# Tuning an antibody Fv against PqqD

The starting design is an antibody Fv that sits against a largely helical surface of coenzyme PQQ synthesis protein D (PqqD) from Sphingobacteriaceae. None of these binders has been made or assayed, so every structure and binding effect is a prediction.

Target sequence: MVNLQSILKRNDANFLASELGNETVIMDINTGDYLGLNEVSTDIWKMLQQPLAANDVVDNLLALYNVSRGECEKQTLAFLNQMLEQHMISISV

Starting design: VH: EVQLQESGAELVRPGTSVKMSCKAAGYNNFFDSMGWVKQRPGHGLEWIGDIDPTNGDTNYNEKFKGKATLTADTSSSTAYMQLSSLTSEDSALYYCARASFGLGGAFDYWGQGTLVTVSA VL: DIVMTQSPASLSASVGETVTITCRASENIDNGLTWYQQKQGKSPQLLVYNDNTPFEGVPSRFSGSGSGTQFSLKINSLQPEDFGSYYCQHRYDDPTTFGTGTKLEIK

Computed backbone of the complex, before any changes:
Amino acid sequence: MVNLQSILKRNDANFLASELGNETVIMDINTGDYLGLNEVSTDIWKMLQQPLAANDVVDNLLALYNVSRGECEKQTLAFLNQMLEQHMISISV
Amino acid sequence: EVQLQESGAELVRPGTSVKMSCKAAGYNNFFDSMGWVKQRPGHGLEWIGDIDPTNGDTNYNEKFKGKATLTADTSSSTAYMQLSSLTSEDSALYYCARASFGLGGAFDYWGQGTLVTVSA
Amino acid sequence: DIVMTQSPASLSASVGETVTITCRASENIDNGLTWYQQKQGKSPQLLVYNDNTPFEGVPSRFSGSGSGTQFSLKINSLQPEDFGSYYCQHRYDDPTTFGTGTKLEIK
């Protein structure tokens, strides 16, 4: 379960990503399943090119989007937990 | 382009319940939620609540708790609203609308509305 | 709840005129005000978000301004298709609320 102190990193070895405009399509190499990321989730995916704490993801999103911190935290944690469940990211150390 | 298709008009009796649907096509659901808005002549627009169609998380206007129940079917990208214990004050046009995080939570796409008429 | 009061409640104007619709919040909502247009018999449509950012495809004659408790939507060189109702909305605090509405009629 991701919390705001969790440090996240991408599992790039198992996924292929392709950008189309401000959006991203990611394919799981092992299953052939793929996932579309909209502009906001693409921003997060790009932020995670290096390991990053969930709270730092939230801080970066608040600099880009005009939403409350509470709403940003809720939706960011929900997204990150879904990505963790699909093995697209992992919690570092 | 995102399209929201709502279910058809309902004519119902007081004291009963009604369930309406909003099917989303052409969008992914990350950082977007489905809002529901009530419109009556002379009363403008009222926000009822939001639901995340991917996981079912809800947020209600306190005024509508106990009146409205929001659910979603994640496999079909369909959101539902049930209105209970209907009275004449529930006669209204009900919209679903996508709330977009990228637009500061603004409703960027709206369904065509479901007309509910409560008649004795 | 934050009450959003629009003025005027209705107005008539001629094609080519410039009109301004105002929205007042009962409390400071900082920024992030949204404007919608609802043409007769149609669903609302997003015009402006984040106070002054036009939504894609919205003509440049629409502009939003303001902050805090006072916000305006300006329509330059009014066109026949601008007839309808206009609503502001805040999402600063729960519940999000809409303005009381302004009905714009074209003479």

Binder residues are marked HC or LC for the heavy or light chain, and unmarked residues belong to the target. Numbering runs sequentially along each chain.

In CDR-H1, HC Phe30 lies against Leu35, Leu37, Phe79 and Gln82, with its backbone hydrogen-bonded to Asn38, while HC Phe31 nestles among Val40, Ile44, Gln75, Thr76 and Phe79. Nearby, HC Asn28 touches Asn38 and hydrogen-bonds to the Gly36 backbone. From CDR-H3, HC Phe101 meets Val40, Tyr65, Val67 and Cys72. LC Asn31 and LC Asn50 hydrogen-bond to Asn66 in a target loop. Each variant is built on and compared with the baseline, the best design so far.

## 1. HC p.Phe31Val

Adding HC p.Phe31Val to the binder should make binding much weaker. The phenylalanine ring spans from Val40 and Ile44 on one helix to Gln75, Thr76 and Phe79 on another. With valine, no reliable bound arrangement emerges, probably because the short side chain cannot bridge that space.

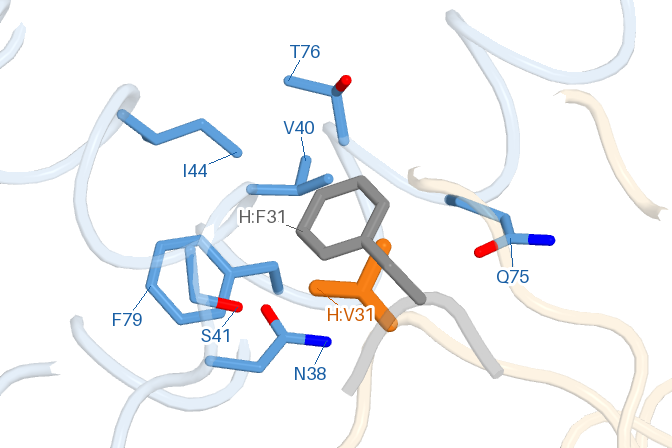
HC p.Phe31Val, with the old side chain gray, the new one orange and target residues, including Val40, Ile44 and Phe79, blue. These views use one predicted model apiece and draw its polar contacts as dashes; some don't hold up in repeat predictions, and the text doesn't count them.

## 2. HC p.Phe30Ile

With HC p.Phe30Ile in place, predicted binding falls sharply. The original ring covers Leu35, Leu37, Phe79 and Gln82, whereas the isoleucine variant cannot be placed with any certainty. Hydrophobic character alone is apparently insufficient here.

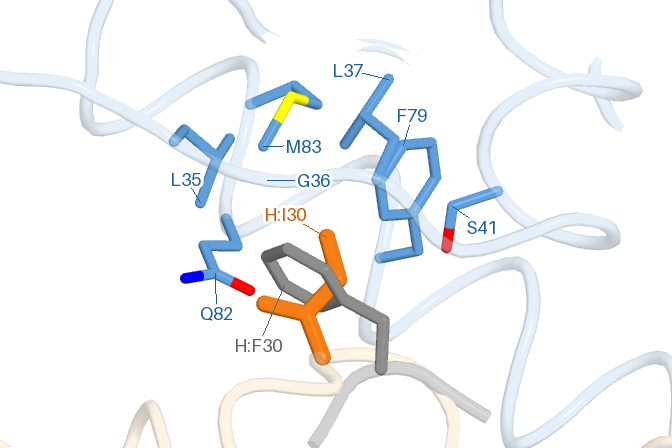
HC p.Phe30Ile beside target Leu35, Leu37, Phe79 and Gln82.

## 3. HC p.Phe101Leu

HC p.Phe101Leu seems to diminish modelled affinity greatly. Phenylalanine fits a mostly nonpolar patch formed by Val40, Tyr65, Val67 and Cys72. Leucine gives no trustworthy complex to inspect, but it lacks the reach and flat face that may suit the neighbouring Tyr65.

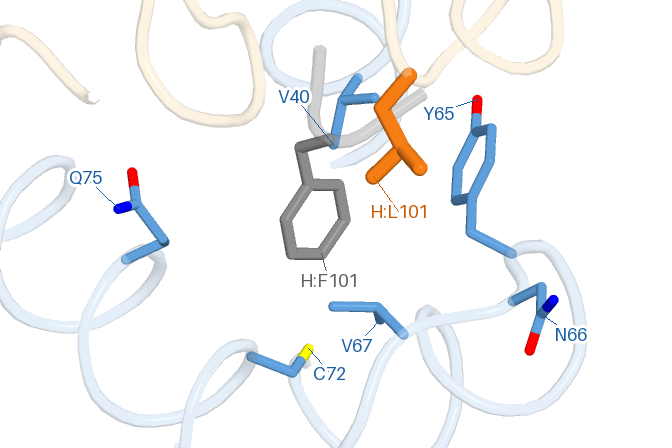
HC p.Phe101Leu among target Val40, Tyr65, Val67 and Cys72.

## 4. HC p.Phe101Val

As for HC p.Phe101Val, it severely weakens predicted affinity for the target. Valine offers the same patch even less surface than leucine, and the binding mode is again unresolved. This fits a need for the ring's size or shape.

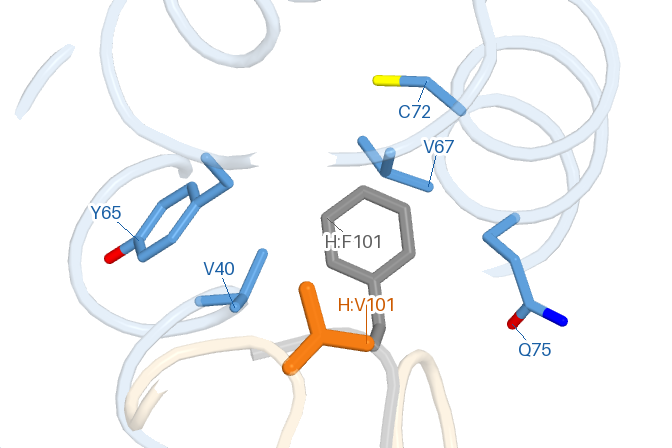
HC p.Phe101Val with target Val40, Tyr65, Cys72 and Gln75.

## 5. HC p.Gly104Tyr

HC p.Gly104Tyr is a large loss for computed binding. Glycine only grazes Asn66 and Val67, and the tyrosine variant finds no convincing position on the target. There may be no room for a ring, or CDR-H3 may depend on glycine's backbone freedom. The starting design remains the baseline.

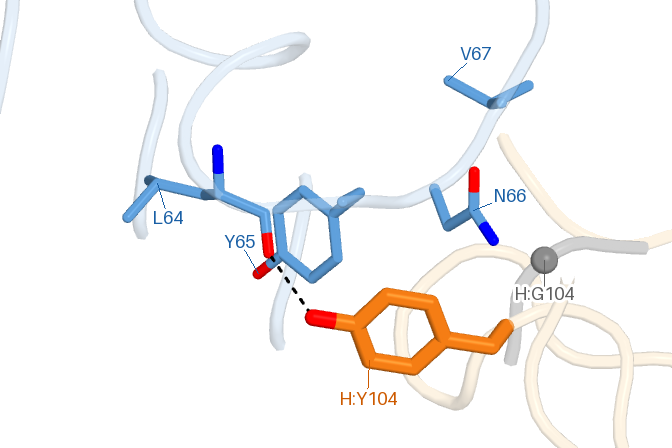
HC p.Gly104Tyr next to target Tyr65, Asn66 and Val67.

## 6. HC p.Gly102Ala

Adding HC p.Gly102Ala is expected to make binding tighter. Glycine makes only glancing contact with Val40 and Tyr65, while alanine rests against Tyr65. Its methyl group plausibly fills a small gap and may also steady the loop. This variant becomes the baseline.

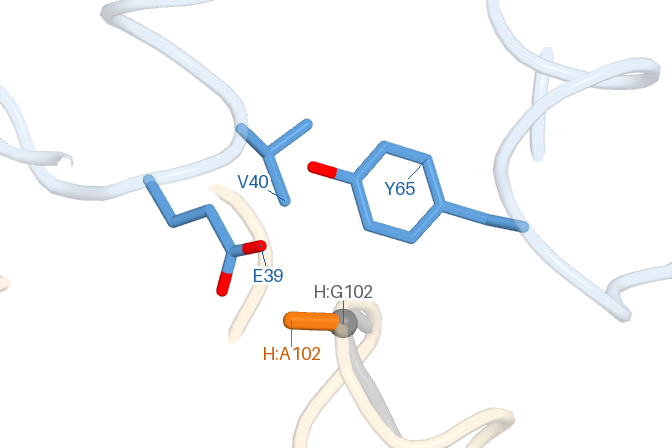
HC p.Gly102Ala near target Glu39, Val40 and Tyr65.

## 7. HC p.Phe30Leu

With HC p.Phe30Leu in place, modelled binding drops steeply. In the new baseline, the ring leans on Phe79 and Gln82. Leucine keeps Phe79 and the backbone hydrogen bond to Asn38, but trades Gln82 for Leu37. An aliphatic side chain seems a poor substitute for an aromatic face beside Phe79.

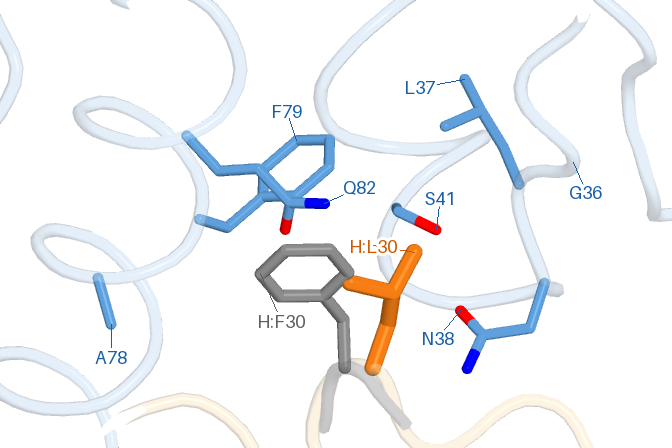
HC p.Phe30Leu with target Leu37, Asn38, Phe79 and Gln82.

## 8. HC p.Phe30Met

HC p.Phe30Met appears to diminish predicted affinity, though less drastically than leucine. Methionine preserves the contacts with Phe79 and Gln82 and the backbone bond to Asn38, and also reaches Leu37. The contacts alone do not explain the loss; a flexible chain may simply fit less snugly than a rigid ring.

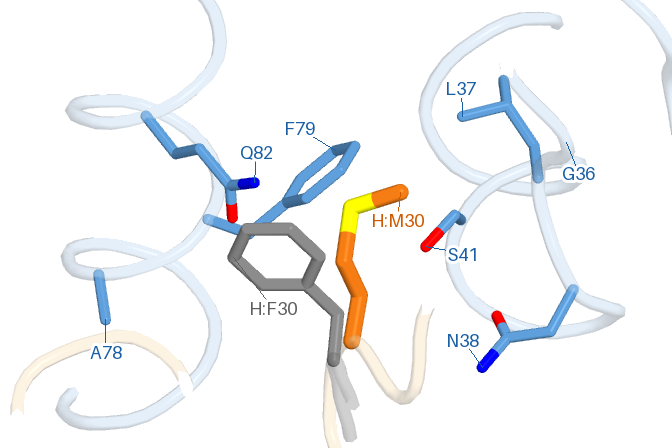
HC p.Phe30Met alongside target Leu37, Phe79 and Gln82.

## 9. HC p.Phe31Asp

Turning to HC p.Phe31Asp, it greatly weakens computed affinity for the target. The ring that sits among Val40, Ile44 and Phe79 is gone, and no dependable complex results. Burying a carboxylate in such nonpolar surroundings is probably costly, and aspartate, like valine, is short.

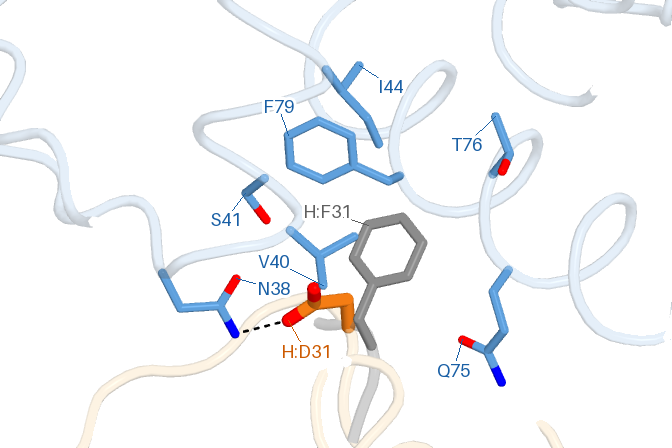
HC p.Phe31Asp among target Val40, Ile44, Thr76 and Phe79.

## 10. HC p.Phe30Ile

HC p.Phe30Ile, now on the baseline carrying HC Ala102, is a large loss for predicted binding. This time there is a structure to read. Isoleucine retains Phe79 and the backbone bond to Asn38 but loses Gln82, and LC Asn31 gives up its hydrogen bond to Asn66. That distant change suggests a shift in how the Fv sits.

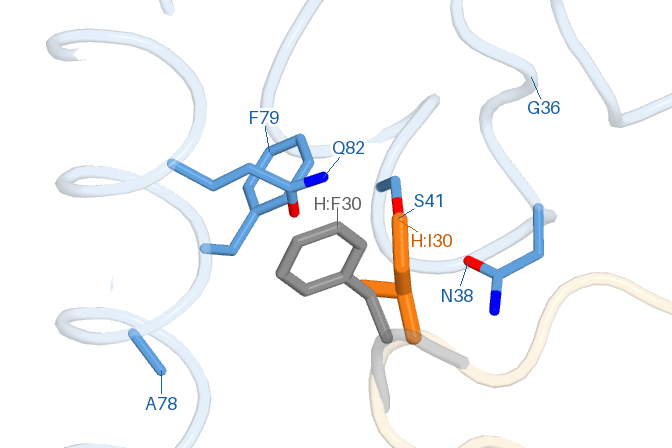
HC p.Phe30Ile with target Asn38, Phe79 and Gln82.

## 11. HC p.Phe101Ile

Adding HC p.Phe101Ile to the binder is predicted to make binding far weaker. Without the ring against Val40, Tyr65, Val67 and Cys72, the Fv's placement is uncertain. Leucine, valine and isoleucine all fare badly here, which points to a preference for a large aromatic side chain.

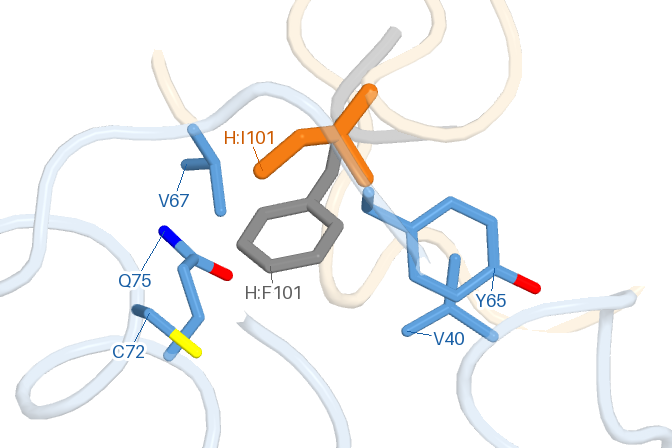
HC p.Phe101Ile facing target Val40, Tyr65, Val67 and Cys72.

## 12. HC p.Gly105Leu

With HC p.Gly105Leu in place, predicted binding rises. Glycine has no persistent contact, whereas leucine reaches Glu71, presumably lying along the nonpolar stem of its side chain. The added packing appears to outweigh the loss of a hydrogen bond from LC Asn31 to Asn66. HC Leu105 joins HC Ala102 in the baseline.

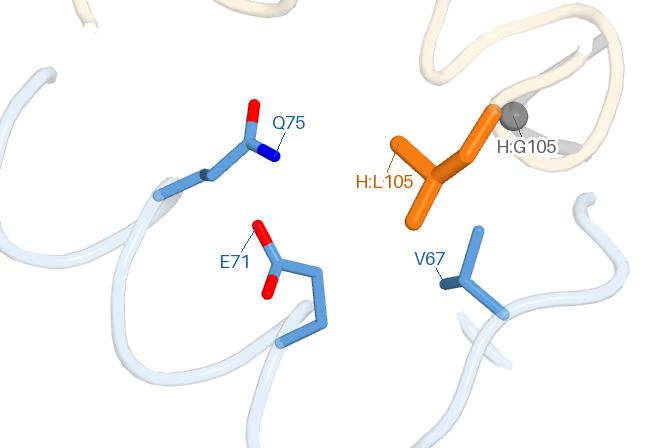
HC p.Gly105Leu near target Val67, Glu71 and Gln75.

## 13. HC p.Leu105Ser

HC p.Leu105Ser seems to reduce computed affinity. Serine replaces the packing against Glu71 with a hydrogen bond to it. LC Asn31 regains its bond to Asn66, while LC Asn50 stops pressing against that residue. Nonpolar bulk here is apparently worth more than these hydrogen bonds, so leucine stays.

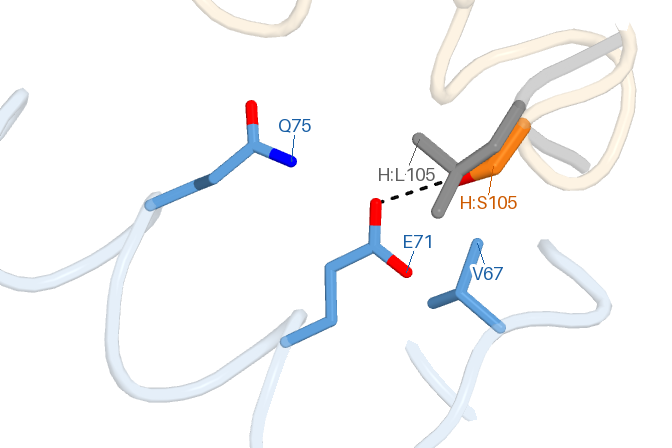
HC p.Leu105Ser beside target Val67, Glu71 and Gln75.

## 14. LC p.Arg91Ser

In the case of LC p.Arg91Ser, predicted affinity for the target stays about as it is. The CDR-L3 arginine hydrogen-bonds to the Asn66 backbone, while serine makes no lasting contact. LC Asn50 also loses its packing against Asn66, but HC Phe30 picks up Leu35 and HC Leu105 picks up Val67. These shifts may cancel out, and the baseline keeps arginine.

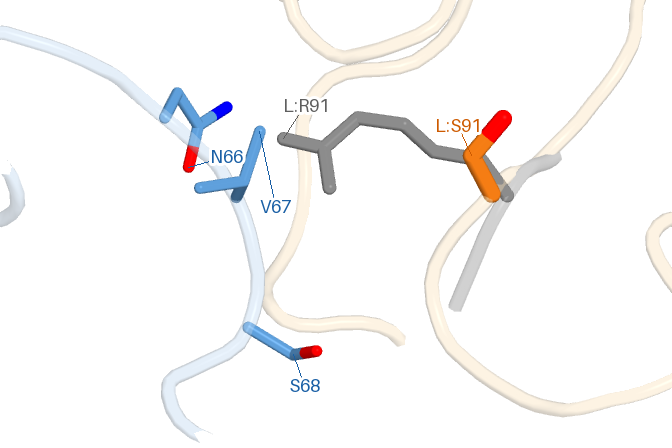
LC p.Arg91Ser with target Asn66, Val67 and Ser68.

## 15. HC p.Asp52Tyr

HC p.Asp52Tyr is a gain for modelled binding. The CDR-H2 aspartate has no stable partner on the target, whereas tyrosine lies against Glu71 and Gln75 and hydrogen-bonds to Glu71. Its longer reach probably helps, as may removing a negative charge near Glu71. Meanwhile, HC Phe30 exchanges Gln82 for Leu35, Leu37 and Ser41, and HC Leu105 leaves Glu71. The substitution enters the baseline.

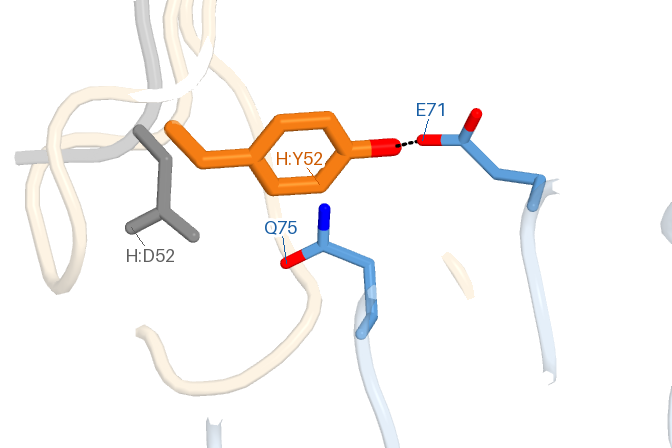
HC p.Asp52Tyr next to target Glu71 and Gln75.

## 16. LC p.Asn31Thr

Adding LC p.Asn31Thr should make little difference to predicted binding. In this baseline, the asparagine hydrogen-bonds to Asn66 through its own backbone, while threonine only brushes Asn66, Val67 and Ser68. That bond seems to contribute little, and the substitution is not carried forward.

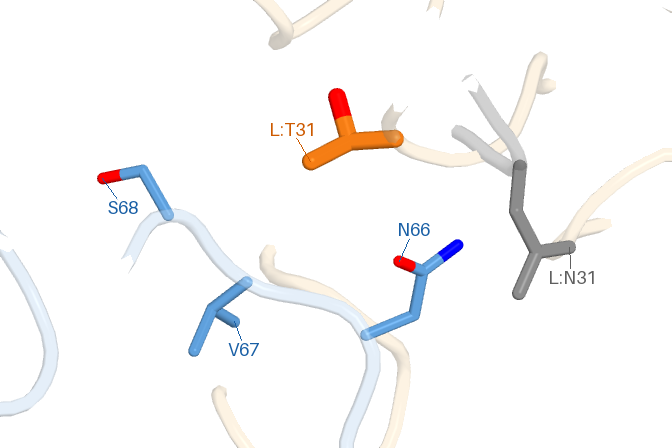
LC p.Asn31Thr near target Asn66, Val67 and Ser68, with the old binder superimposed on the new pose.

## 17. HC p.Asp32His

With HC p.Asp32His in place, computed binding stays roughly level. Aspartate merely skims Asn38, whereas the histidine's backbone hydrogen-bonds to Gln75. Elsewhere, HC Tyr52 gains Lys74 and HC Leu105 regains Glu71, while HC Phe30 returns to Gln82 at the expense of Leu35, Leu37 and Ser41. It looks like an even trade, and the baseline is unchanged.

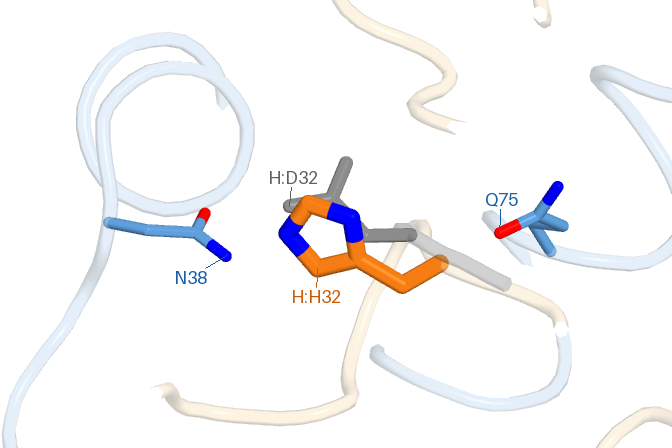
HC p.Asp32His with target Asn38 and Gln75.

## The final design

The best design overall carries HC p.Asp52Tyr + p.Gly102Ala + p.Gly105Leu. It is predicted to bind far better than the start, with a confidently modelled interface.

Final design: VH: EVQLQESGAELVRPGTSVKMSCKAAGYNNFFDSMGWVKQRPGHGLEWIGDIYPTNGDTNYNEKFKGKATLTADTSSSTAYMQLSSLTSEDSALYYCARASFALGLAFDYWGQGTLVTVSA VL: DIVMTQSPASLSASVGETVTITCRASENIDNGLTWYQQKQGKSPQLLVYNDNTPFEGVPSRFSGSGSGTQFSLKINSLQPEDFGSYYCQHRYDDPTTFGTGTKLEIK

HC Phe30, HC Phe31 and HC Phe101 remain in place, HC Ala102 rests on Tyr65, and HC Leu105 now lies against Val67. In CDR-H2, HC Tyr52 engages Glu71 and Gln75, HC Asn55 and HC Asp57 hydrogen-bond to Gln75, and the HC Thr54 backbone bonds to Gln82.

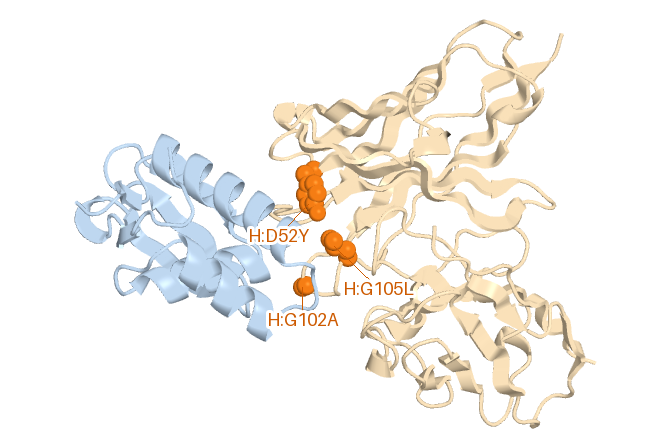
The final complex, with the target pale blue, the binder pale orange and the side chains from HC p.Asp52Tyr + p.Gly102Ala + p.Gly105Leu as orange spheres.

## What PqqD wants from a binder

The predictions favor an aromatic core: HC Phe30 beside Phe79, HC Phe31 between the helices bearing Val40 and Phe79, and HC Phe101 against Val40, Tyr65, Val67 and Cys72. Every replacement tried at these positions lowers predicted binding, although other aromatics remain unexplored.

Around that core, they favor added packing sized to the space available: a small methyl group at HC 102, a larger nonpolar side chain at HC 105, and a tyrosine at HC 52 that can both lean on Glu71 and hydrogen-bond to it. The hydrogen bonds from LC 31 and LC 91 to Asn66 appear individually dispensable.

The changes to avoid are swapping a core ring for an aliphatic side chain, putting a negative charge at HC 31, placing a bulky ring at HC Gly104, and trading the packing at HC 105 for a small polar contact.